Researcher: The target is the UPF0125 protein HNR38_000361 from Gammaproteobacteria, or possibly one domain of it: MQVEVAYARPDKQRIVPVKVPEGTTVLEAVKLSGITEVFPEIEPDAIDMGIFGKVVKSPSEQALREGDRIELYRPLKIDPKQARLNRARKKG

The starting design is a 93-residue minibinder: PITLLGITKAEMKEVVRLYNEHGKDAAIAELRKIRRRRPPELLLILAVQYIRKYLESAAEDGIEKVTVEDLAEFIRDQTGDKYADEVDAFLAQ

Predicted starting complex, target first:
Amino acid sequence: MQVEVAYARPDKQRIVPVKVPEGTTVLEAVKLSGITEVFPEIEPDAIDMGIFGKVVKSPSEQALREGDRIELYRPLKIDPKQARLNRARKKG
Amino acid sequence: PITLLGITKAEMKEVVRLYNEHGKDAAIAELRKIRRRRPPELLLILAVQYIRKYLESAAEDGIEKVTVEDLAEFIRDQTGDKYADEVDAFLAQ
């Protein structure tokens, strides 16, 4: 079956099609895609993953369906709570 | 139309309205619909992620009301100077 693995940074975005056997998990497809060759910063065992915007809780256990698009979510640069505190300090 | 990481102001206003009126789960469901509307727009992965993370944190902290400005400024926090002009233009419209 064919699935897609997508990753985006503000400056660079890519989608990689991957052919995988039926029963392949989300994590397995990410490792097979070679997306880490395009983005060496990706750590497949640590990065958050989703399918069409829905977060996958257990990428090593969730099987894929034909046409699924896996999304890799890079770590936030600034924590949301810290961002709100920073805005409050700018008070004016 | 001016967008920010692929999200339109109308879409962001609807996400904000849903959060303020119905809570984070309704807003997150709308973000997923937005992501699905334009599958080739890979920058939406970032917009949806950043907005979702902000709203989850806000809900965890008991914040009942957010604004379009809150979400756009959080995007600026994540993207730095690269999208600063787009954030300014987005908020100005």

Where do they meet?

Modeller: The binder's third helix crosses the target's strands near Ala6, Ala8 and Ile15 and continues toward target Arg84. Its second helix meets target Phe52, and its fourth follows the target from Leu76 to Arg87. All structures and outcomes here are computed predictions, so real binding may differ.

Researcher: What does arginine in place of binder Gln78 do?

Modeller: Gln78 touches target Leu76 and hydrogen-bonds to the backbone of Lys77 and Ile78. With arginine, predicted affinity is much lower. Only its Leu76 contact survives, so the lost hydrogen bonds probably matter.

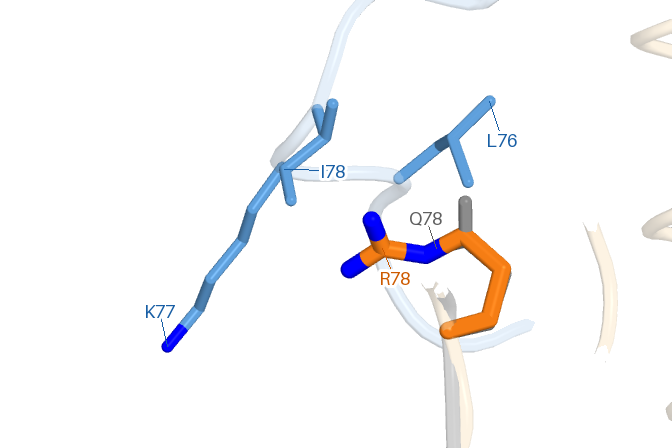
Arginine (orange) in place of binder Gln78 (gray), with target Leu76, Lys77 and Ile78 (blue). Dashes in these pictures mark polar contacts in a single prediction; the discussion ignores those that don't recur across predictions.

Researcher: And proline in place of Leu46, with glutamate in place of Lys53?

Modeller: Leu46 nestles against target Ala8, Arg9, Pro10 and Arg74, and Lys53 against Leu76. The pair is predicted to be deleterious. Glutamate keeps its contact, while proline reaches only Ala8 and may strain the helix, though either could be responsible.

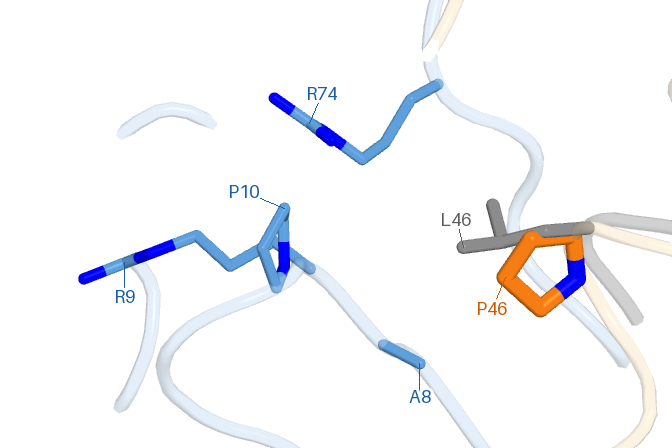
Proline in place of Leu46, with target Ala8, Arg9, Pro10 and Arg74.

Researcher: Arginine in place of Ile45, with tryptophan in place of Glu73?

Modeller: Ile45 rests on target Ala6, Glu71 and Tyr73, while Glu73 forms a salt bridge with target Arg87. The modelled interface deteriorates sharply. Arginine pairs with Glu71 but loses the packing and approaches positive target Arg69, and tryptophan forfeits the bridge. Both plausibly hurt.

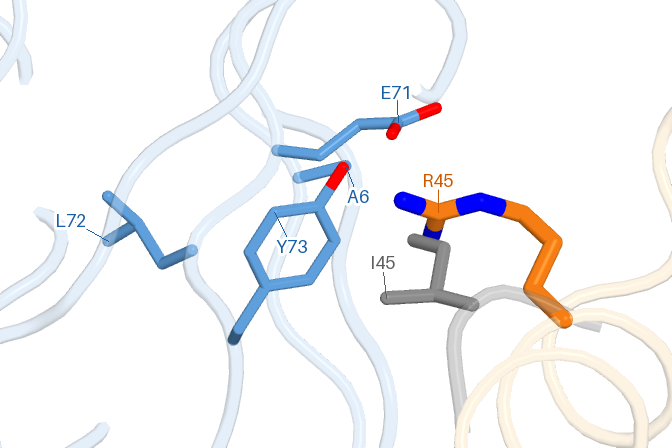
Arginine in place of Ile45, with target Ala6, Glu71 and Tyr73.

Researcher: What about phenylalanine in place of Leu46 and tyrosine in place of Ser57?

Modeller: Leu46 occupies the patch around target Pro10; Ser57 touches target Pro80 and hydrogen-bonds to Arg84. This step comes out far behind in the prediction. Phenylalanine misses target Pro10 and Arg74, and tyrosine adds target Lys81 but loses the hydrogen bond. The rings may be too bulky.

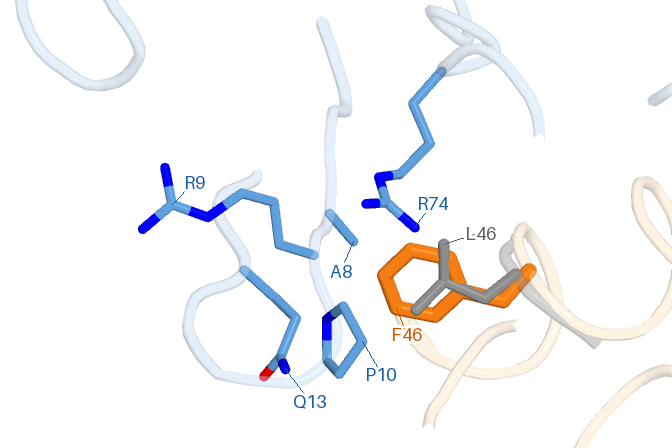
Phenylalanine in place of Leu46, with target Ala8, Arg9, Pro10 and Arg74.

Researcher: Arginine in place of Pro40, with alanine in place of Asp77?

Modeller: Pro40, in a loop, grazes target Arg69; Asp77 touches target Ile78 and pairs with Arg87. Predicted affinity is higher, making this the incumbent, the design that subsequent steps build on. Alanine keeps the Ile78 contact, binder Glu69 now pairs with Arg87, and binder Arg52 reaches target Val55. Arg40 only grazes Arg69, so the benefit may be indirect.

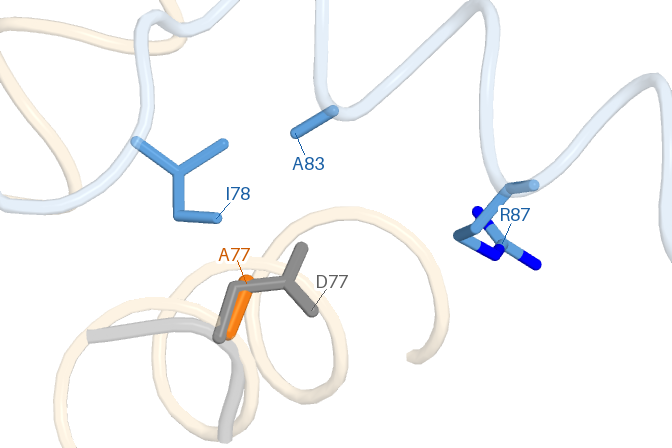
Alanine in place of Asp77, with target Ile78, Ala83 and Arg87.

Researcher: How about asparagine in place of Ile45 and valine in place of Tyr83?

Modeller: Ile45 covers the target's strands, and Tyr83 lies against target Pro10, hydrogen-bonding to its backbone. The modelled interface deteriorates. Asparagine merely brushes target Glu71, and valine touches Pro10 without the bond. Either loss could explain it.

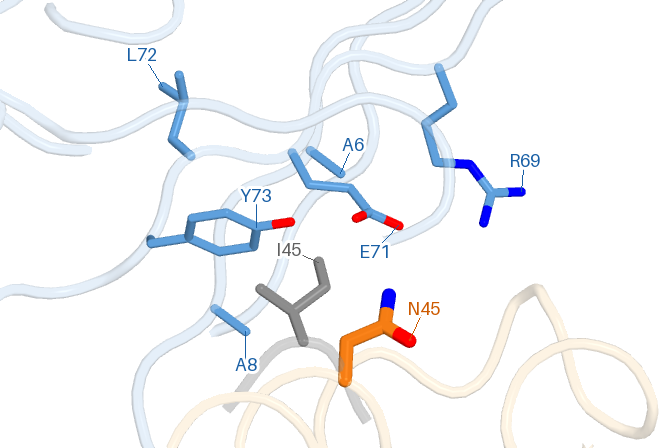
Asparagine in place of Ile45, with target Ala6, Glu71 and Tyr73.

Researcher: Glutamate in place of Asp70?

Modeller: Asp70 forms a salt bridge with target Arg87. The substitution is predicted to be neutral. Glutamate touches Arg87 without bridging, perhaps tolerated because other binder acids lie nearby.

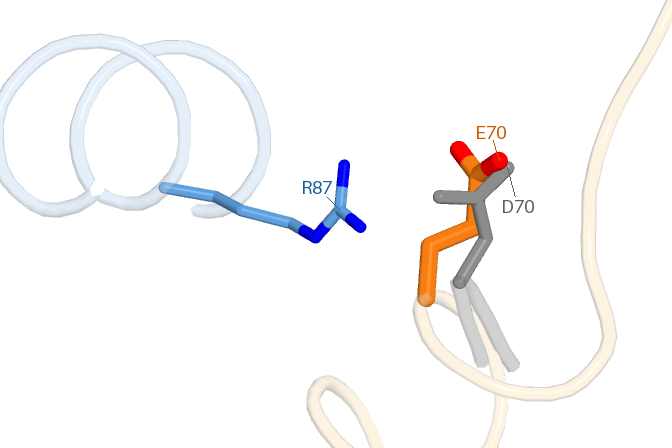
Glutamate in place of Asp70, with target Arg87.

Researcher: And asparagine in place of both Leu42 and Val48?

Modeller: Leu42 lies on target Gln13, Arg14 and Ile15, while Val48 skims target Gly53. Predicted affinity is lower. Asn42 gains hydrogen bonds to the backbone of target Tyr7 and Arg14, and Asn48 finds no lasting partner. The new bonds apparently fail to repay the lost hydrophobic surface.

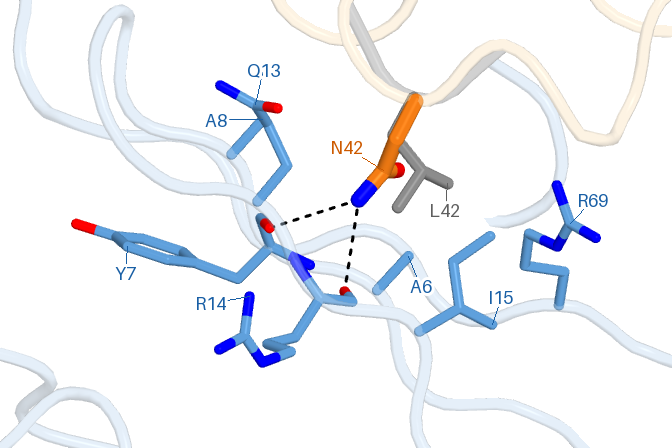
Asparagine in place of Leu42, with target Tyr7, Gln13, Arg14 and Ile15.

Researcher: Phenylalanine in place of Val48, with asparagine in place of Gln49?

Modeller: Val48 hardly reaches target Gly53; Gln49 touches target Tyr73 and hydrogen-bonds to the Arg74 backbone. The modelled interface improves, and both join the incumbent. Asparagine preserves glutamine's contacts, while phenylalanine covers Gly53 and Tyr73. That packing may help, as may new links elsewhere, including a salt bridge from binder Lys53 to target Asp48.

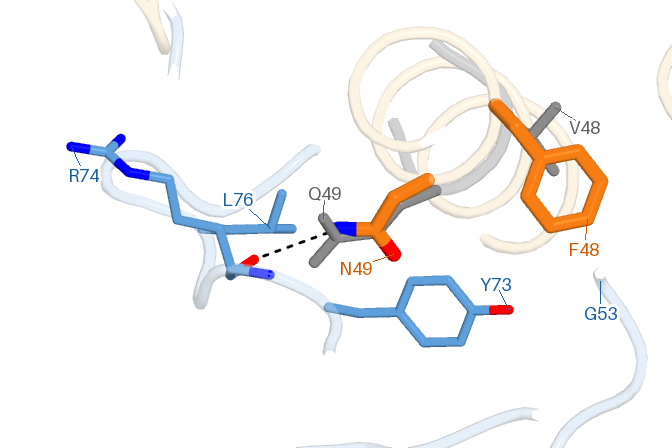
Phenylalanine in place of Val48 and asparagine in place of Gln49, with target Gly53, Tyr73 and Arg74.

Researcher: Then histidine in place of Phe48?

Modeller: Phe48 spans target Gly53 and Tyr73. Histidine comes out level in the prediction. It retains only Gly53, suggesting that reaching Tyr73 from here is dispensable. The incumbent keeps phenylalanine.

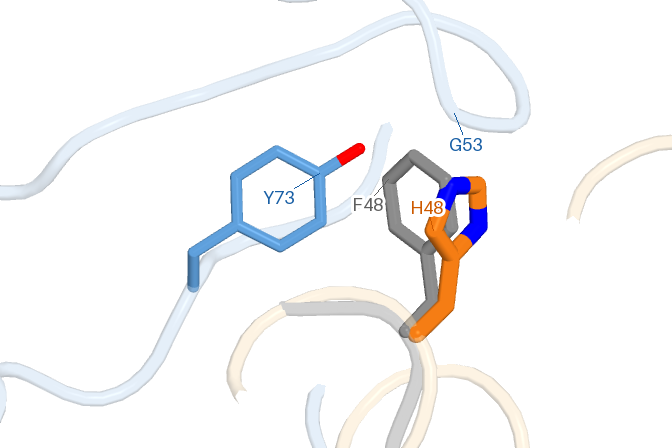
Histidine in place of Phe48, with target Gly53 and Tyr73.

Researcher: Glutamate in place of Asp61, with asparagine in place of Gln78?

Modeller: Asp61 touches target Lys81 and pairs with Arg84; Gln78 holds the target backbone at Lys77 and Ile78. Predicted affinity is essentially unchanged. Both replacements preserve those interactions, probably because their chemical groups stay the same.

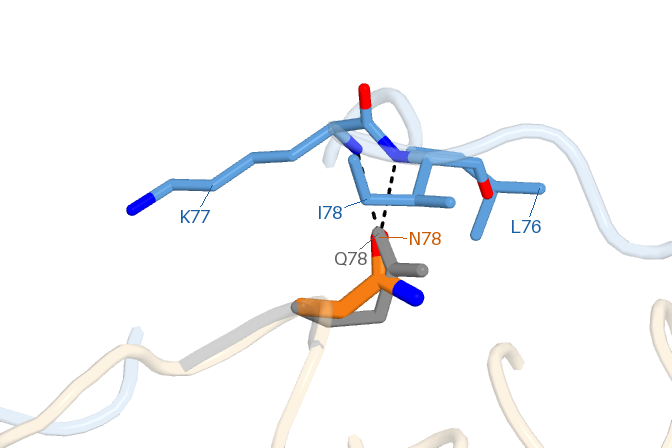
Asparagine in place of Gln78, with target Leu76, Lys77 and Ile78.

Researcher: What happens with leucine in place of Arg35?

Modeller: Arg35, on the second helix, touches target Phe52 and pairs with Glu71, but sits near positive Arg69. The substitution is predicted to be beneficial and enters the incumbent. Leucine itself makes little contact, while binder Ile45 gains contact with target Ala6. Relief of charge repulsion may outweigh the lost salt bridge.

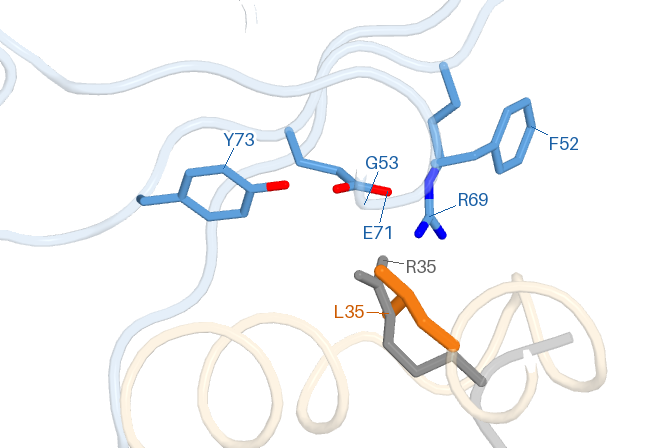
Leucine in place of Arg35, with target Phe52, Arg69 and Glu71.

Researcher: Lysine in place of Arg36, with aspartate in place of Ser57?

Modeller: Arg36 leans on target Phe52, and Ser57 meets target Pro80 and Arg84. The modelled interface holds steady. Lysine keeps Phe52, and aspartate forms salt bridges with target Lys81 and Arg84, whose value may be offset by the cost of shedding water.

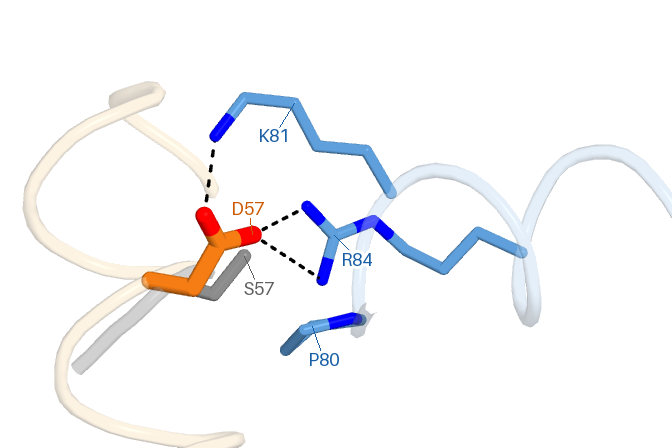
Aspartate in place of Ser57, with target Pro80, Lys81 and Arg84.

Researcher: And tyrosine in place of Arg40, with tryptophan in place of Leu46?

Modeller: In the incumbent, Arg40 pairs with target Glu4, and Leu46 still sits against target Ala8, Arg9, Pro10 and Arg74. Predicted affinity is far lower. Tyrosine trades the salt bridge for contact with target Ile15, while tryptophan keeps leucine's partners and hydrogen-bonds to the Ala8 backbone. Lost charge pairing or crowding may contribute, but the contacts don't readily explain so large a drop.

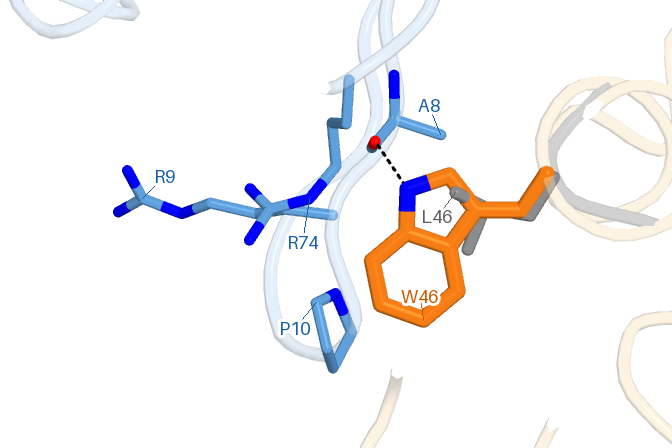
Tryptophan in place of Leu46, with target Ala8, Arg9, Pro10 and Arg74.

Researcher: Methionine in place of Arg36, with serine in place of Asn49?

Modeller: Arg36 touches target Phe52; Asn49 touches target Tyr73 and bonds to the Arg74 backbone. This step is predicted to be neutral. Both aromatic contacts persist without that hydrogen bond, so it seems inessential.

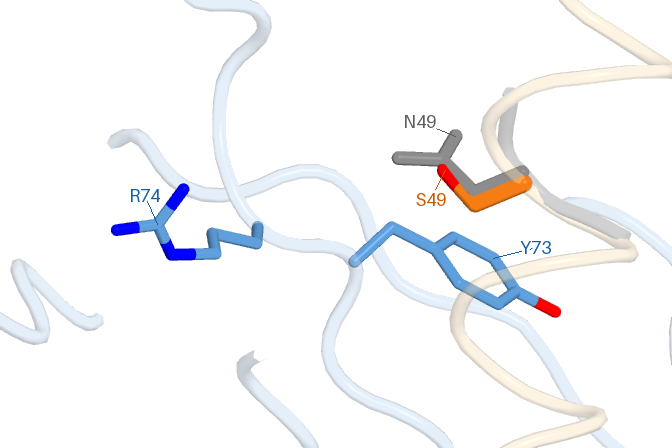
Serine in place of Asn49, with target Tyr73 and Arg74.

Researcher: What of glutamate in place of Phe74?

Modeller: Phe74 sits among target Leu76, Pro80 and Ala83. Predicted affinity stays about the same. Glutamate keeps Pro80 and pairs with target Arg87, while binder Asp70 loses its bridge there. The new pairing may compensate for reduced packing.

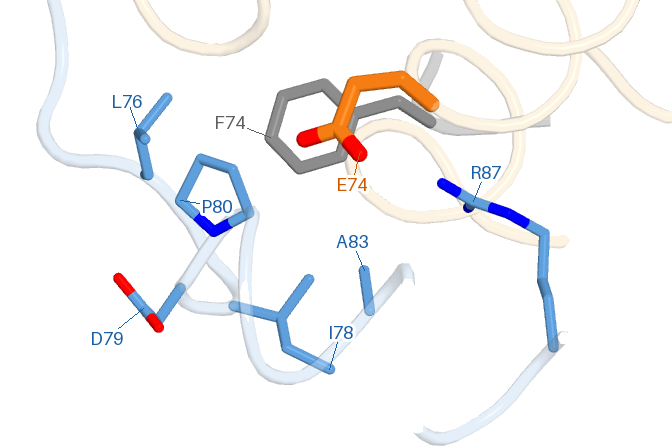
Glutamate in place of Phe74, with target Leu76, Pro80, Ala83 and Arg87.

Researcher: Tyrosine in place of Ile45, with aspartate in place of Glu69?

Modeller: Ile45 now contacts target Ala6, Arg69, Glu71 and Tyr73, and binder Glu69 pairs with target Arg87. The combination is predicted to be strongly deleterious. Tyrosine engages only Arg69, with a hydrogen bond, and the shorter aspartate scarcely reaches Arg87. Poorer fit at either site could be the cause.

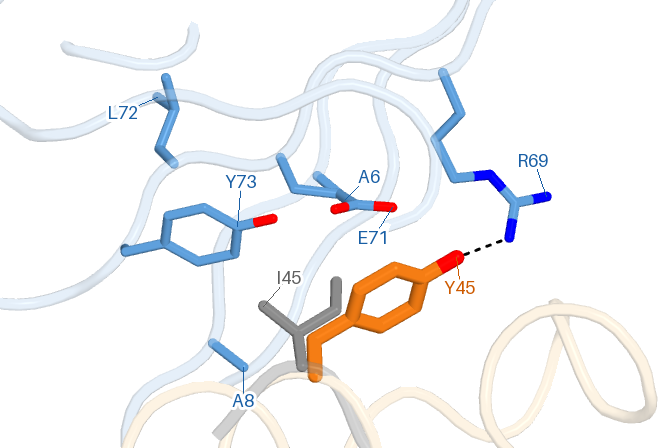
Tyrosine in place of Ile45, with target Ala6, Arg69, Glu71 and Tyr73.

Researcher: Methionine in place of both Leu43 and Arg52?

Modeller: They touch target Gln13 and Val55, respectively. The variant ties with the incumbent in the prediction. Both contacts remain, and Met43 gains target Pro10 as binder Lys82 loses it, possibly an even exchange.

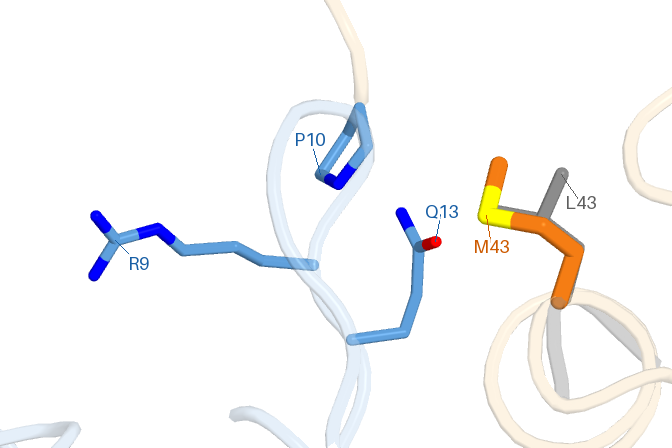
Methionine in place of Leu43, with target Arg9, Pro10 and Gln13.

Researcher: Which design is best overall?

Modeller: The one carrying Leu35, Arg40, Phe48, Asn49 and Ala77. It comes out far ahead of the start in the prediction, with a confidently modelled interface: PITLLGITKAEMKEVVRLYNEHGKDAAIAELRKILRRRPRELLLILAFNYIRKYLESAAEDGIEKVTVEDLAEFIRAQTGDKYADEVDAFLAQ

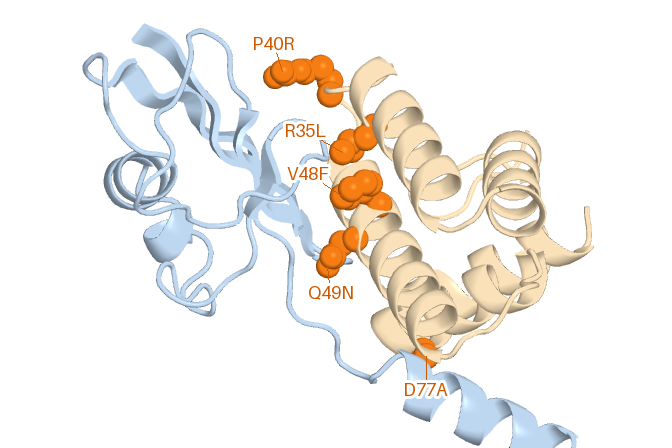
The final complex, with the target pale blue, the binder pale orange and side chains that differ from the start as orange spheres.

Researcher: So what does this target want from a binder?

Modeller: The predictions favor medium-sized aliphatic side chains at binder positions 42, 45 and 46, against the target's strands. Every step changing them fell behind, although each included another substitution. They also favor an amide at binder position 78, bonding to the backbone of target Lys77 and Ile78, and uncharged leucine at 35, near target Arg69. A ring at binder position 48 appears to suit target Gly53, and acidic residues complement target Arg84 and Arg87.

Binder positions 36, 43, 49, 52 and 74 look more tolerant. The predictions argue against arginine at 35 or 78, and suggest avoiding polar residues, proline or bulky aromatics in the aliphatic cluster.